# Nanobody variants against a Campylobacter RelE/StbE toxin

Target, a RelE/StbE family addiction module toxin from Campylobacter: MVAKMYEIIIPNKVDKMIKSIQKGDRQNAIRILFAIENLRNSNDPFSLKNCKKLENFENIYRWKVGQDYRIIGKKIKEALVLELIKVSKRKDSIKNKCYDLNQ

Starting nanobody (VHH): QVQLQESGGGLVQPGGSLRLSCAASGFTIKYLYMYWVRQAPEKGLEWVSTIVVLLDIKYYADSVKGRFTVSRDNAKNTLYLQMNSLKPEDAAQYYCAKRLPQGPPMADDYRGQGTQVTVSS

Modelled complex:
């Protein structure tokens, strides 16, 4: 019997990004899909070891996927609205995405 | 209410073809690993095919490679298995399944009620 899950909302731009990643990095594209499924099936995705709440943003969390990718999620009631980021050498890439989600 | 509903089974002669469908409701298949398994009477489950749905990456058991094709229609939230050149040993109850992230493959995976494929010689 499956426990209660969060509804995962994936914008079309995330789909397109995963497909683009597959063309050059199939293993990480697959890891990202598996990470999304794990979020969907977790009773408490916010307690997962790869999860961190982003302190300066309301209800925004980050999940690490390998070294190069991060899933960003905004919690809205029983739903998570996802974004996907490739980690940049510039420190601000995650903050910029989080800022956009809080708007 | 997660549900999988298989259909399209039937009786066919050796060398014939069938197309199985697997309609999913209560969840979206687009982001999943979905697969087909089959079970002949008094036998265990046999893996047939897997698809990484979003990426259209397909895998097949050696016993069906070249004869079976897995596919999907994301708009209909439906998985398909095209079975060509059917043999008596393909006769089985066919199930589609989604993998549970925490369990061993096939043993605890969520699957539908199945659809029967019979190949008469």
């Amino acid at each position: 019997m499956v426990a209660k899950m969060y509804e995962i909302i994936i914008p079309n731009k995330v789909d397109k990004m995963i497909k683009s990643i597959q063309k050059g990095d199939r293993q990480n594209a697959i890891r990202i899909l598996f990470a999304i499924e794990n979020l969907r099936n977790s009773n408490d995705p916010f307690s997962l070891k790869n999860c961190k709440k982003l302190e300066n943003f309301e209800n925004i969390y980050r999940w690490k996927v390998g070294q190069d990718y991060r899933i960003i999620g905004k919690k809205i009631k029983e739903a998570l609205v996802l974004e996907l980021i490739k980690v940049s050498k510039r420190k601000d890439s995650i903050k910029n995405k989080c800022y956009d989600l809080n708007q | 209410q997660v549900q999988l509903q298989e259909s399209g089974g039937g009786l066919v002669q050796p060398g014939g073809s069938l197309r199985l469908s697997c309609a999913a409701s209560g969840f979206t298949i687009k982001y999943l690993y979905m697969y087909w398994v089959r079970q002949a009477p008094e036998k265990g489950l046999e893996w047939v095919s897997t698809i990484v749905v979003l990426l259209d990456i397909k895998y097949y058991a050696d016993s069906v490679k070249g004869r079976f094709t897995v596919s999907r229609d994301n708009a209909k939230n439906t998985l398909y298995l095209q079975m060509n050149s059917l043999k008596p040993e393909d006769a089985a109850q066919y199930y589609c399944a989604k993998r549970l992230p925490q369990g061993p493959p096939m043993a605890d995976d969520y699957r539908g009620q199945g659809t029967q494929v019979t190949v008469s010689s």

The site was a mostly helical face of the toxin, where hydrophobic I18, A29, I30, L33 and F34 lay among polar and charged residues such as D15, K19, Q22, E37, N38 and N41. Numbering is sequential along each chain, not by an antibody scheme. All structures and outcomes were computed, so experiments might show something different.

## Step 1: Y31→K and L55→F

The starting design, the first lead, had no reliable pose, so the contacts of its Y31 (CDR1) and L55 (CDR2) were unknown. This variant's predicted binding underperformed the current lead. Its placement was also uncertain, leaving the loss unexplained.

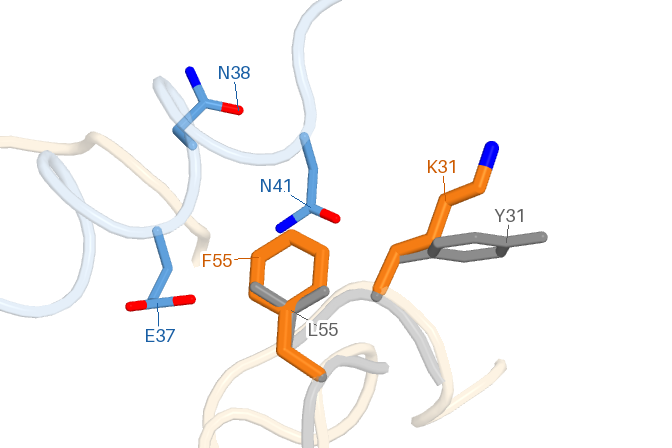
Y31→K and L55→F are superimposed near target E37, N38 and N41, with old side chains gray, new ones orange and target residues blue. These views use one predicted model apiece and draw its polar contacts as dashes; the text follows the consensus of the predictions, so the two can differ.

## Step 2: Y31→M

The same CDR1 tyrosine became a flexible methionine. Modelled against the target, the variant lost affinity. No dependable pose emerged to show why.

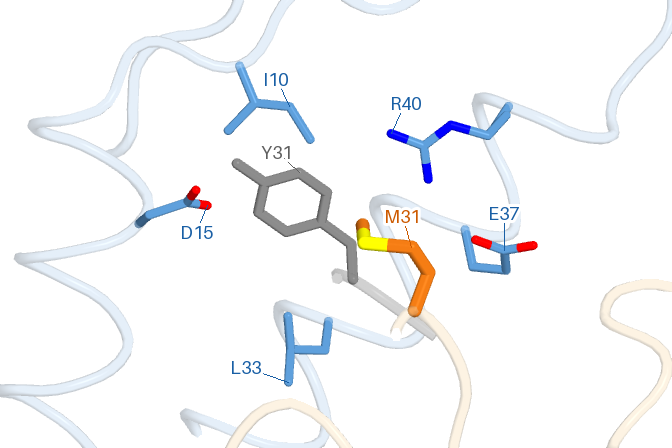
Y31→M is shown with target I10, D15, L33, E37 and R40.

## Step 3: Y59→V and K98→Q

These changes removed a CDR2 ring and a CDR3 charge, neither with known partners. Our calculations indicated that they disfavored complex formation. The contacts remained unresolved.

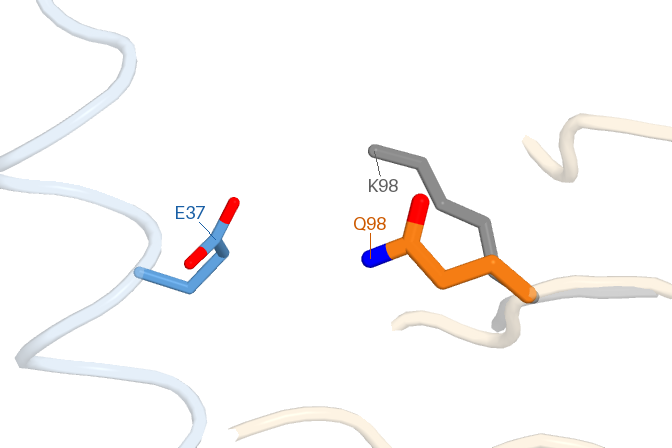
K98→Q is superimposed near target E37.

## Step 4: L55→E and P101→Y

A CDR2 leucine became acidic and a CDR3 proline aromatic, again from unknown contacts. Predicted affinity was reduced. The variant could not be placed reliably, and the start remained the current lead.

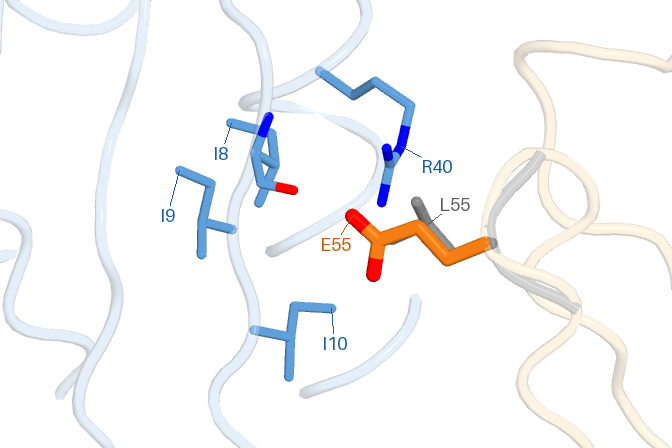
L55→E is superimposed near target I8, I9, I10 and R40.

## Step 5: Y33→F

Binder Y33 in CDR1, its partners undefined, lost its hydroxyl. The variant outperformed the current lead in predicted binding and replaced it. A credible pose appeared, with F33 against target I30, L33 and F34. That hydrophobic patch probably suited a plain ring because burying an unpaired hydroxyl is costly.

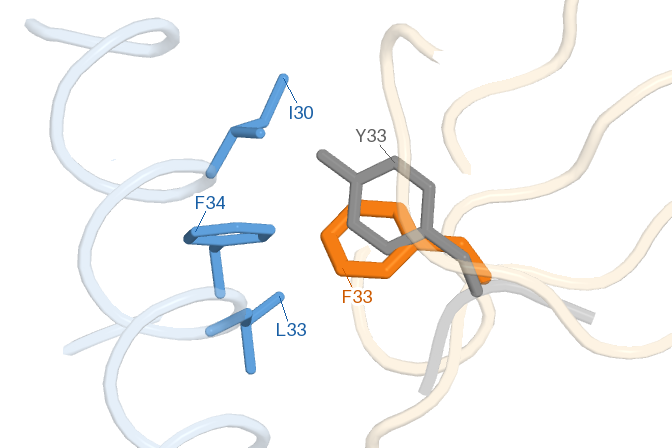
Y33→F is shown with target I30, L33 and F34.

## Step 6: Y31→A and V52→Y

Binder Y31 lay against target I10 and D15, hydrogen-bonding to the latter, while V52 in CDR2 grazed target L33. The variant showed a large loss in computed affinity and no longer had a trustworthy pose. Losing the ring and its bond, crowding position 52, or both could have been responsible.

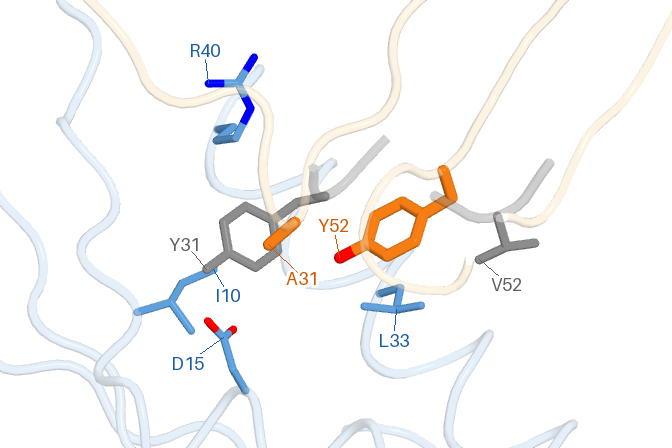
Y31→A and V52→Y are shown with target I10, D15, L33 and R40.

## Step 7: L32→H and L55→V

Binder L32 in CDR1 touched target E37, and L55 nestled among target I18, K19, Q22, A29 and L33. Our calculations indicated that the pair strongly disfavored complex formation. The pose became uncertain. Valine may have been too short for leucine's niche, though histidine's effect could not be separated.

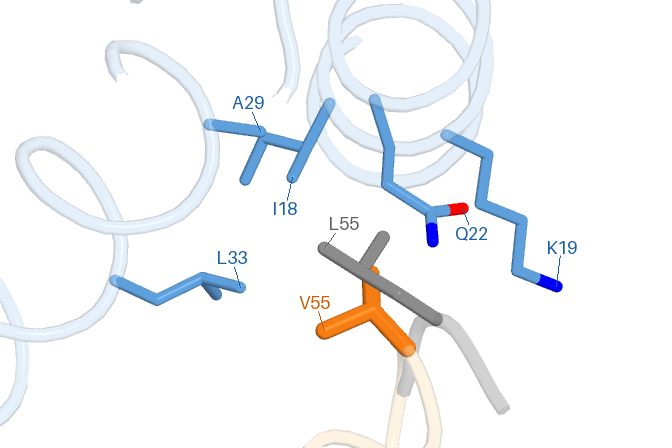
L55→V is shown with target I18, K19, Q22, A29 and L33.

## Step 8: Q102→I

Binder Q102 in CDR3 had no lasting contact with the target. Predicted affinity fell after the change. The pose became unreliable too, which the old contacts did not explain.

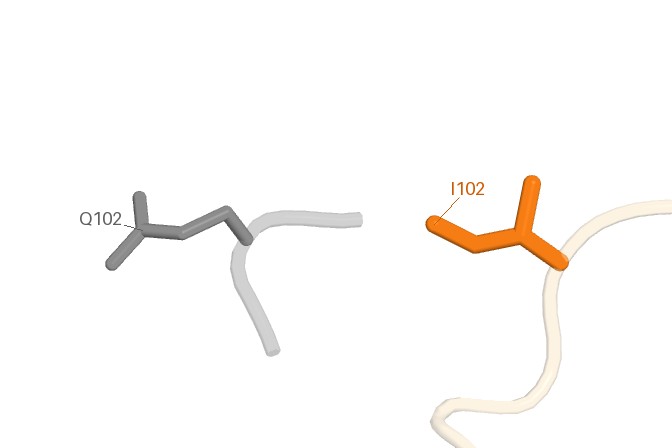
Q102→I is overlaid on the earlier pose, with no target residue near enough to draw.

## Step 9: L100→D

Binder L100 in CDR3 also lacked a steady partner. The variant's predicted binding paralleled that of the current lead, which was retained. Aspartate found no partner either, suggesting a tolerant position outside the interface.

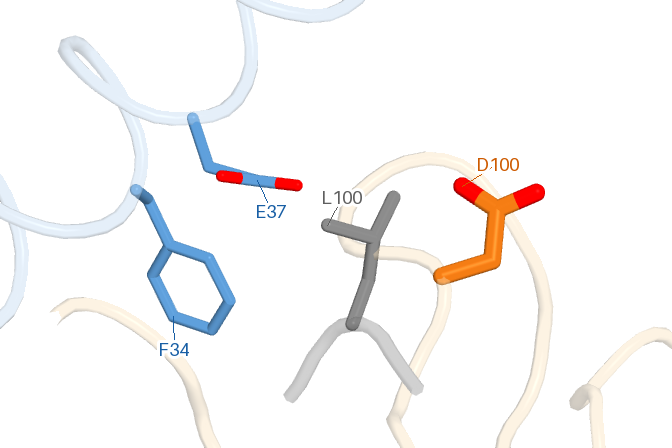
L100→D is shown with target F34 and E37.

## Step 10: L100→Y and D109→L

Neither CDR3 residue consistently touched the target. Modelling gave a large gain in affinity, and both changes were carried forward. The new side chains made no steady contact either. However, the backbone of binder F33 gained a hydrogen bond to target E37, and binder R99 settled against target F34 and E37 as P101 left F34. The benefit was probably indirect, through loop positioning, and could not be assigned to either change.

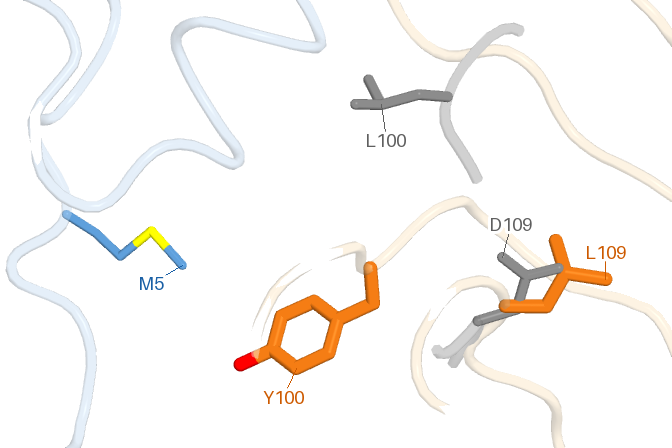
L100→Y and D109→L are superimposed, with target M5 drawn.

## Step 11: R99→G and Y100→M

In CDR3, R99 rested on target F34 and E37, forming a salt bridge to E37 and a hydrogen bond to N38, while Y100 had no stable contact. Our calculations indicated that the changes strongly disfavored complex formation. G99 only brushed target E37, M100 stayed unengaged, and binder F33 lost its backbone bond. Removing the arginine was the likelier cause.

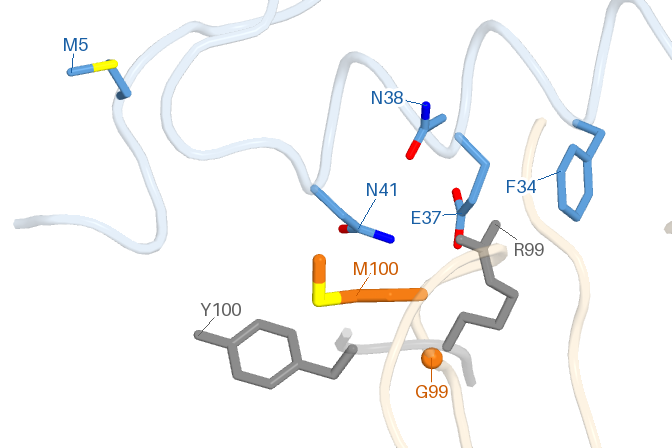
R99→G and Y100→M are shown with target M5, F34, E37, N38 and N41.

## Step 12: L54→K and L55→Y

In CDR2, L54 touched target I18, K19 and L33. L55 met target K19, Q22, A29 and L33, its backbone hydrogen-bonded to Q22. Predicted affinity was sharply reduced, and no reliable pose remained. Lysine may have been repelled by target K19, or tyrosine may have been too bulky.

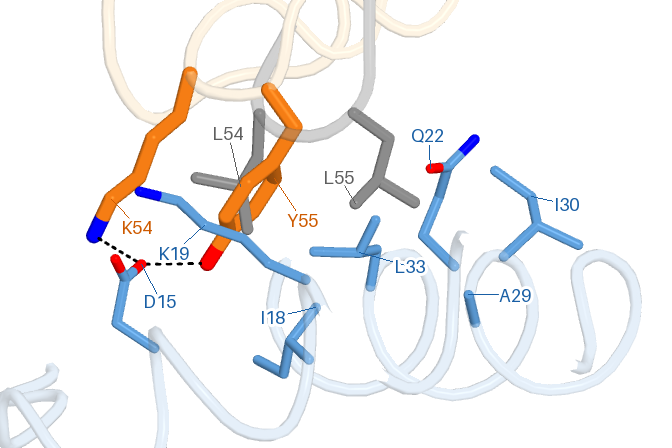
L54→K and L55→Y are shown with target I18, K19, Q22, A29 and L33.

## Step 13: F33→M

Binder F33 contacted target I30, L33, F34 and E37. The methionine variant underperformed the current lead in predicted binding. M33 kept only target F34. Binder Y31 gained target L33, but L55, I57 and R99 lost packing against target A29, I30 and E37, respectively. A flexible chain apparently covered the patch less well than the ring.

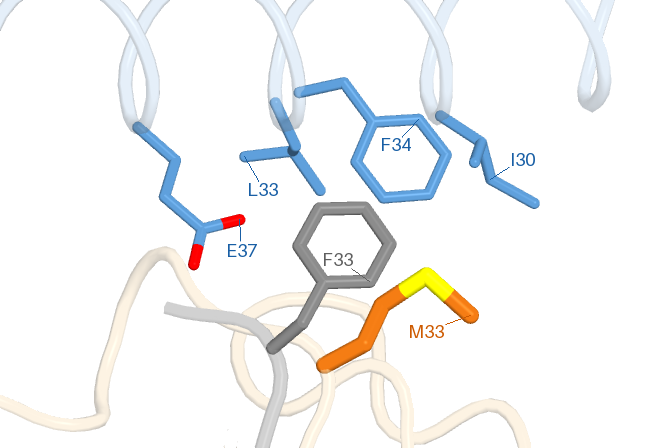
F33→M is shown with target I30, L33, F34 and E37.

## Step 14: F33→H

A smaller, polar ring replaced phenylalanine on the same patch. Modelled against the target, this variant lost affinity. H33 kept the backbone bond to target E37 and added a side-chain bond to it, yet packed only against F34. Together with tyrosine and methionine, this suggested that a nonpolar ring mattered more here than extra hydrogen bonding.

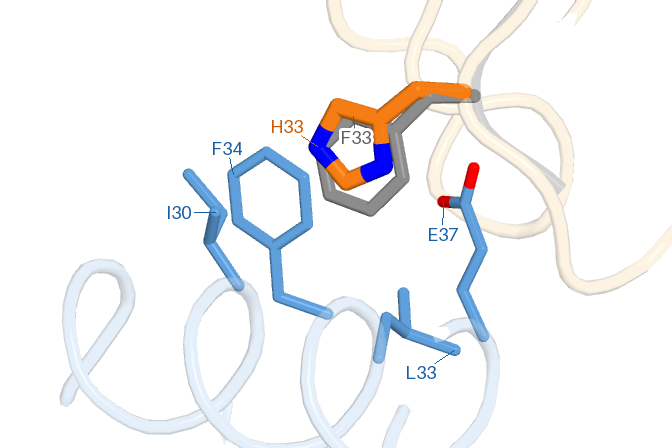
F33→H is shown with target I30, L33, F34 and E37.

## Step 15: P101→G and Q102→I

In CDR3, P101 leaned on target N41, and Q102 skimmed target N41, S42 and N43. Our calculations indicated that the pair favored complex formation, and the variant became the current lead. The G101 backbone hydrogen-bonded to target N41, I102 lay against N38, N41 and S42, and binder L32 reached target R40. Isoleucine alone had been unfavorable in step 8. Glycine's flexibility may have let it fit, although the step 10 changes were also present now.

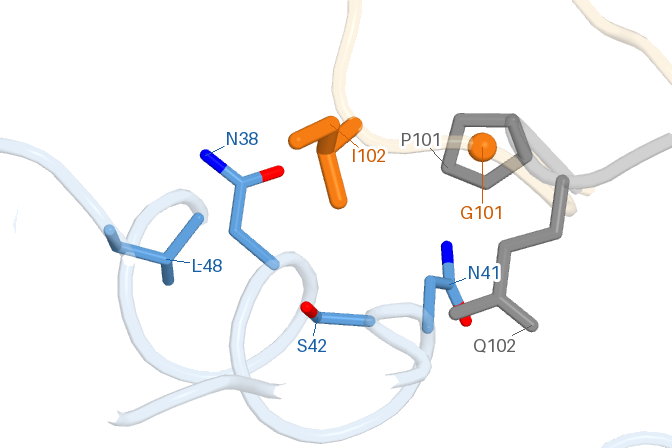
P101→G and Q102→I are superimposed near target N38, N41, S42 and L48.

## Step 16: Y59→I and R99→F

Binder Y59 lightly touched target R26 and I30, while R99 engaged target F34, E37, N38 and, through its backbone, N41. The computed result was a large loss in affinity. I59 had no steady partner. F99 still lay against target F34 and E37 but without the polar bonds, and packing of binder F33 and I102 against target E37 and N38 was lost. As in step 11, arginine's charge and hydrogen bonding seemed important, though neither step isolated them.

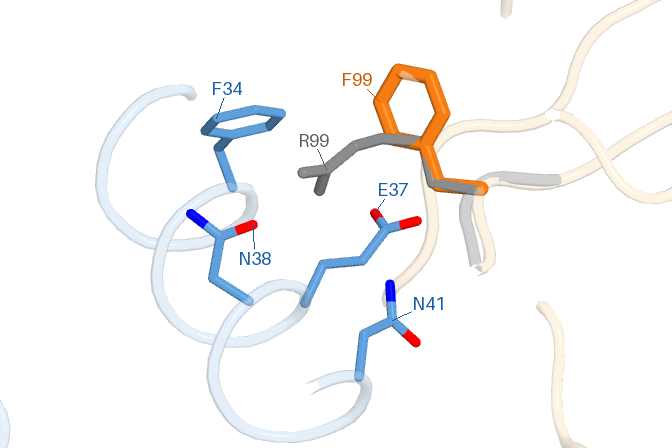
R99→F is shown with target F34, E37, N38 and N41.

## Step 17: V52→L and G101→Y

Binder V52 just reached target L33, and the G101 backbone bonded to target N41. Predicted affinity dropped steeply. L52 packed against target I30 and L33, and binder L55 gained target I18, but Y101 merely grazed N41. Binder L32 and P105 also lost target R40 and F34, respectively. A disturbed CDR3 may have outweighed the added CDR2 packing.

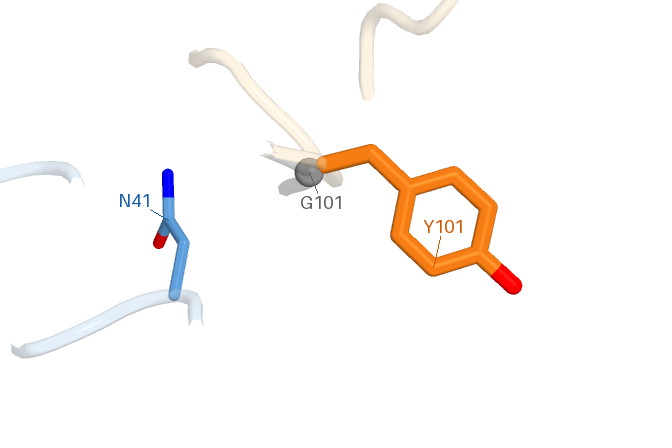
G101→Y is shown with target N41.

## Step 18: Y100→L and I102→T

Binder Y100 brushed target N41, and I102 contacted target N38, N41 and S42. Predicted binding roughly matched the current lead, which was kept. L100 still brushed N41 and T102 retained N38 and S42, while binder L32 lost target R40. Threonine, branched like isoleucine, seemed an adequate substitute at this polar edge.

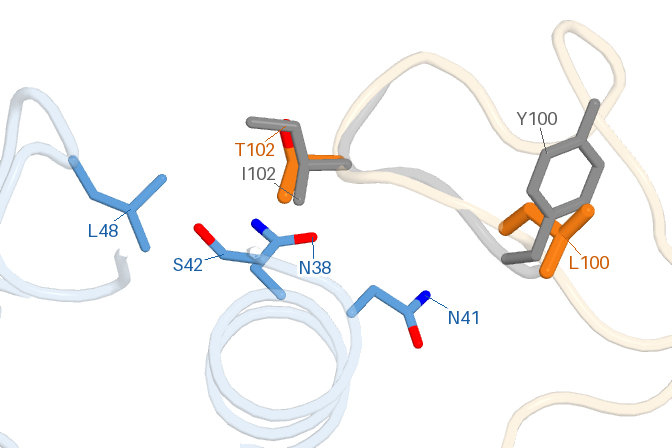
Y100→L and I102→T are shown with target N38, N41, S42 and L48.

## The resulting design and the target's preferences

The best design came from step 15 and carried Y33→F, L100→Y, P101→G, Q102→I and D109→L. Its predicted binding was far better than the start's, and its interface was modelled with confidence.

Final sequence: QVQLQESGGGLVQPGGSLRLSCAASGFTIKYLFMYWVRQAPEKGLEWVSTIVVLLDIKYYADSVKGRFTVSRDNAKNTLYLQMNSLKPEDAAQYYCAKRYGIGPPMADLYRGQGTQVTVSS

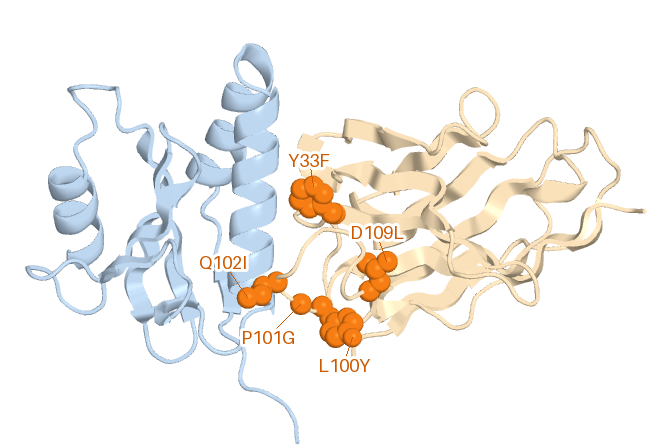
The whole complex shows the target in pale blue, the binder in pale orange and side chains differing from the start as orange spheres.

The predictions favored a hydrophobic center: phenylalanine at binder position 33 against target I30, L33 and F34, with leucines at 54 and 55 covering target I18, K19, A29 and L33. Around it, they favored polar partners for the target's acids, with binder R99 meeting E37 and Y31 meeting D15. Binder K30 also formed a salt bridge to D15, though near the like charge of target K19, and was never varied. In CDR3, glycine at 101 with a branched residue at 102 suited the edge around target N41, while position 100 appeared tolerant.

The predictions disfavored polar rings or methionine at binder position 33, and methionine at 31. On the weaker evidence of paired changes, they also disfavored replacing R99 or either CDR2 leucine, and adding bulk at 52 or 101.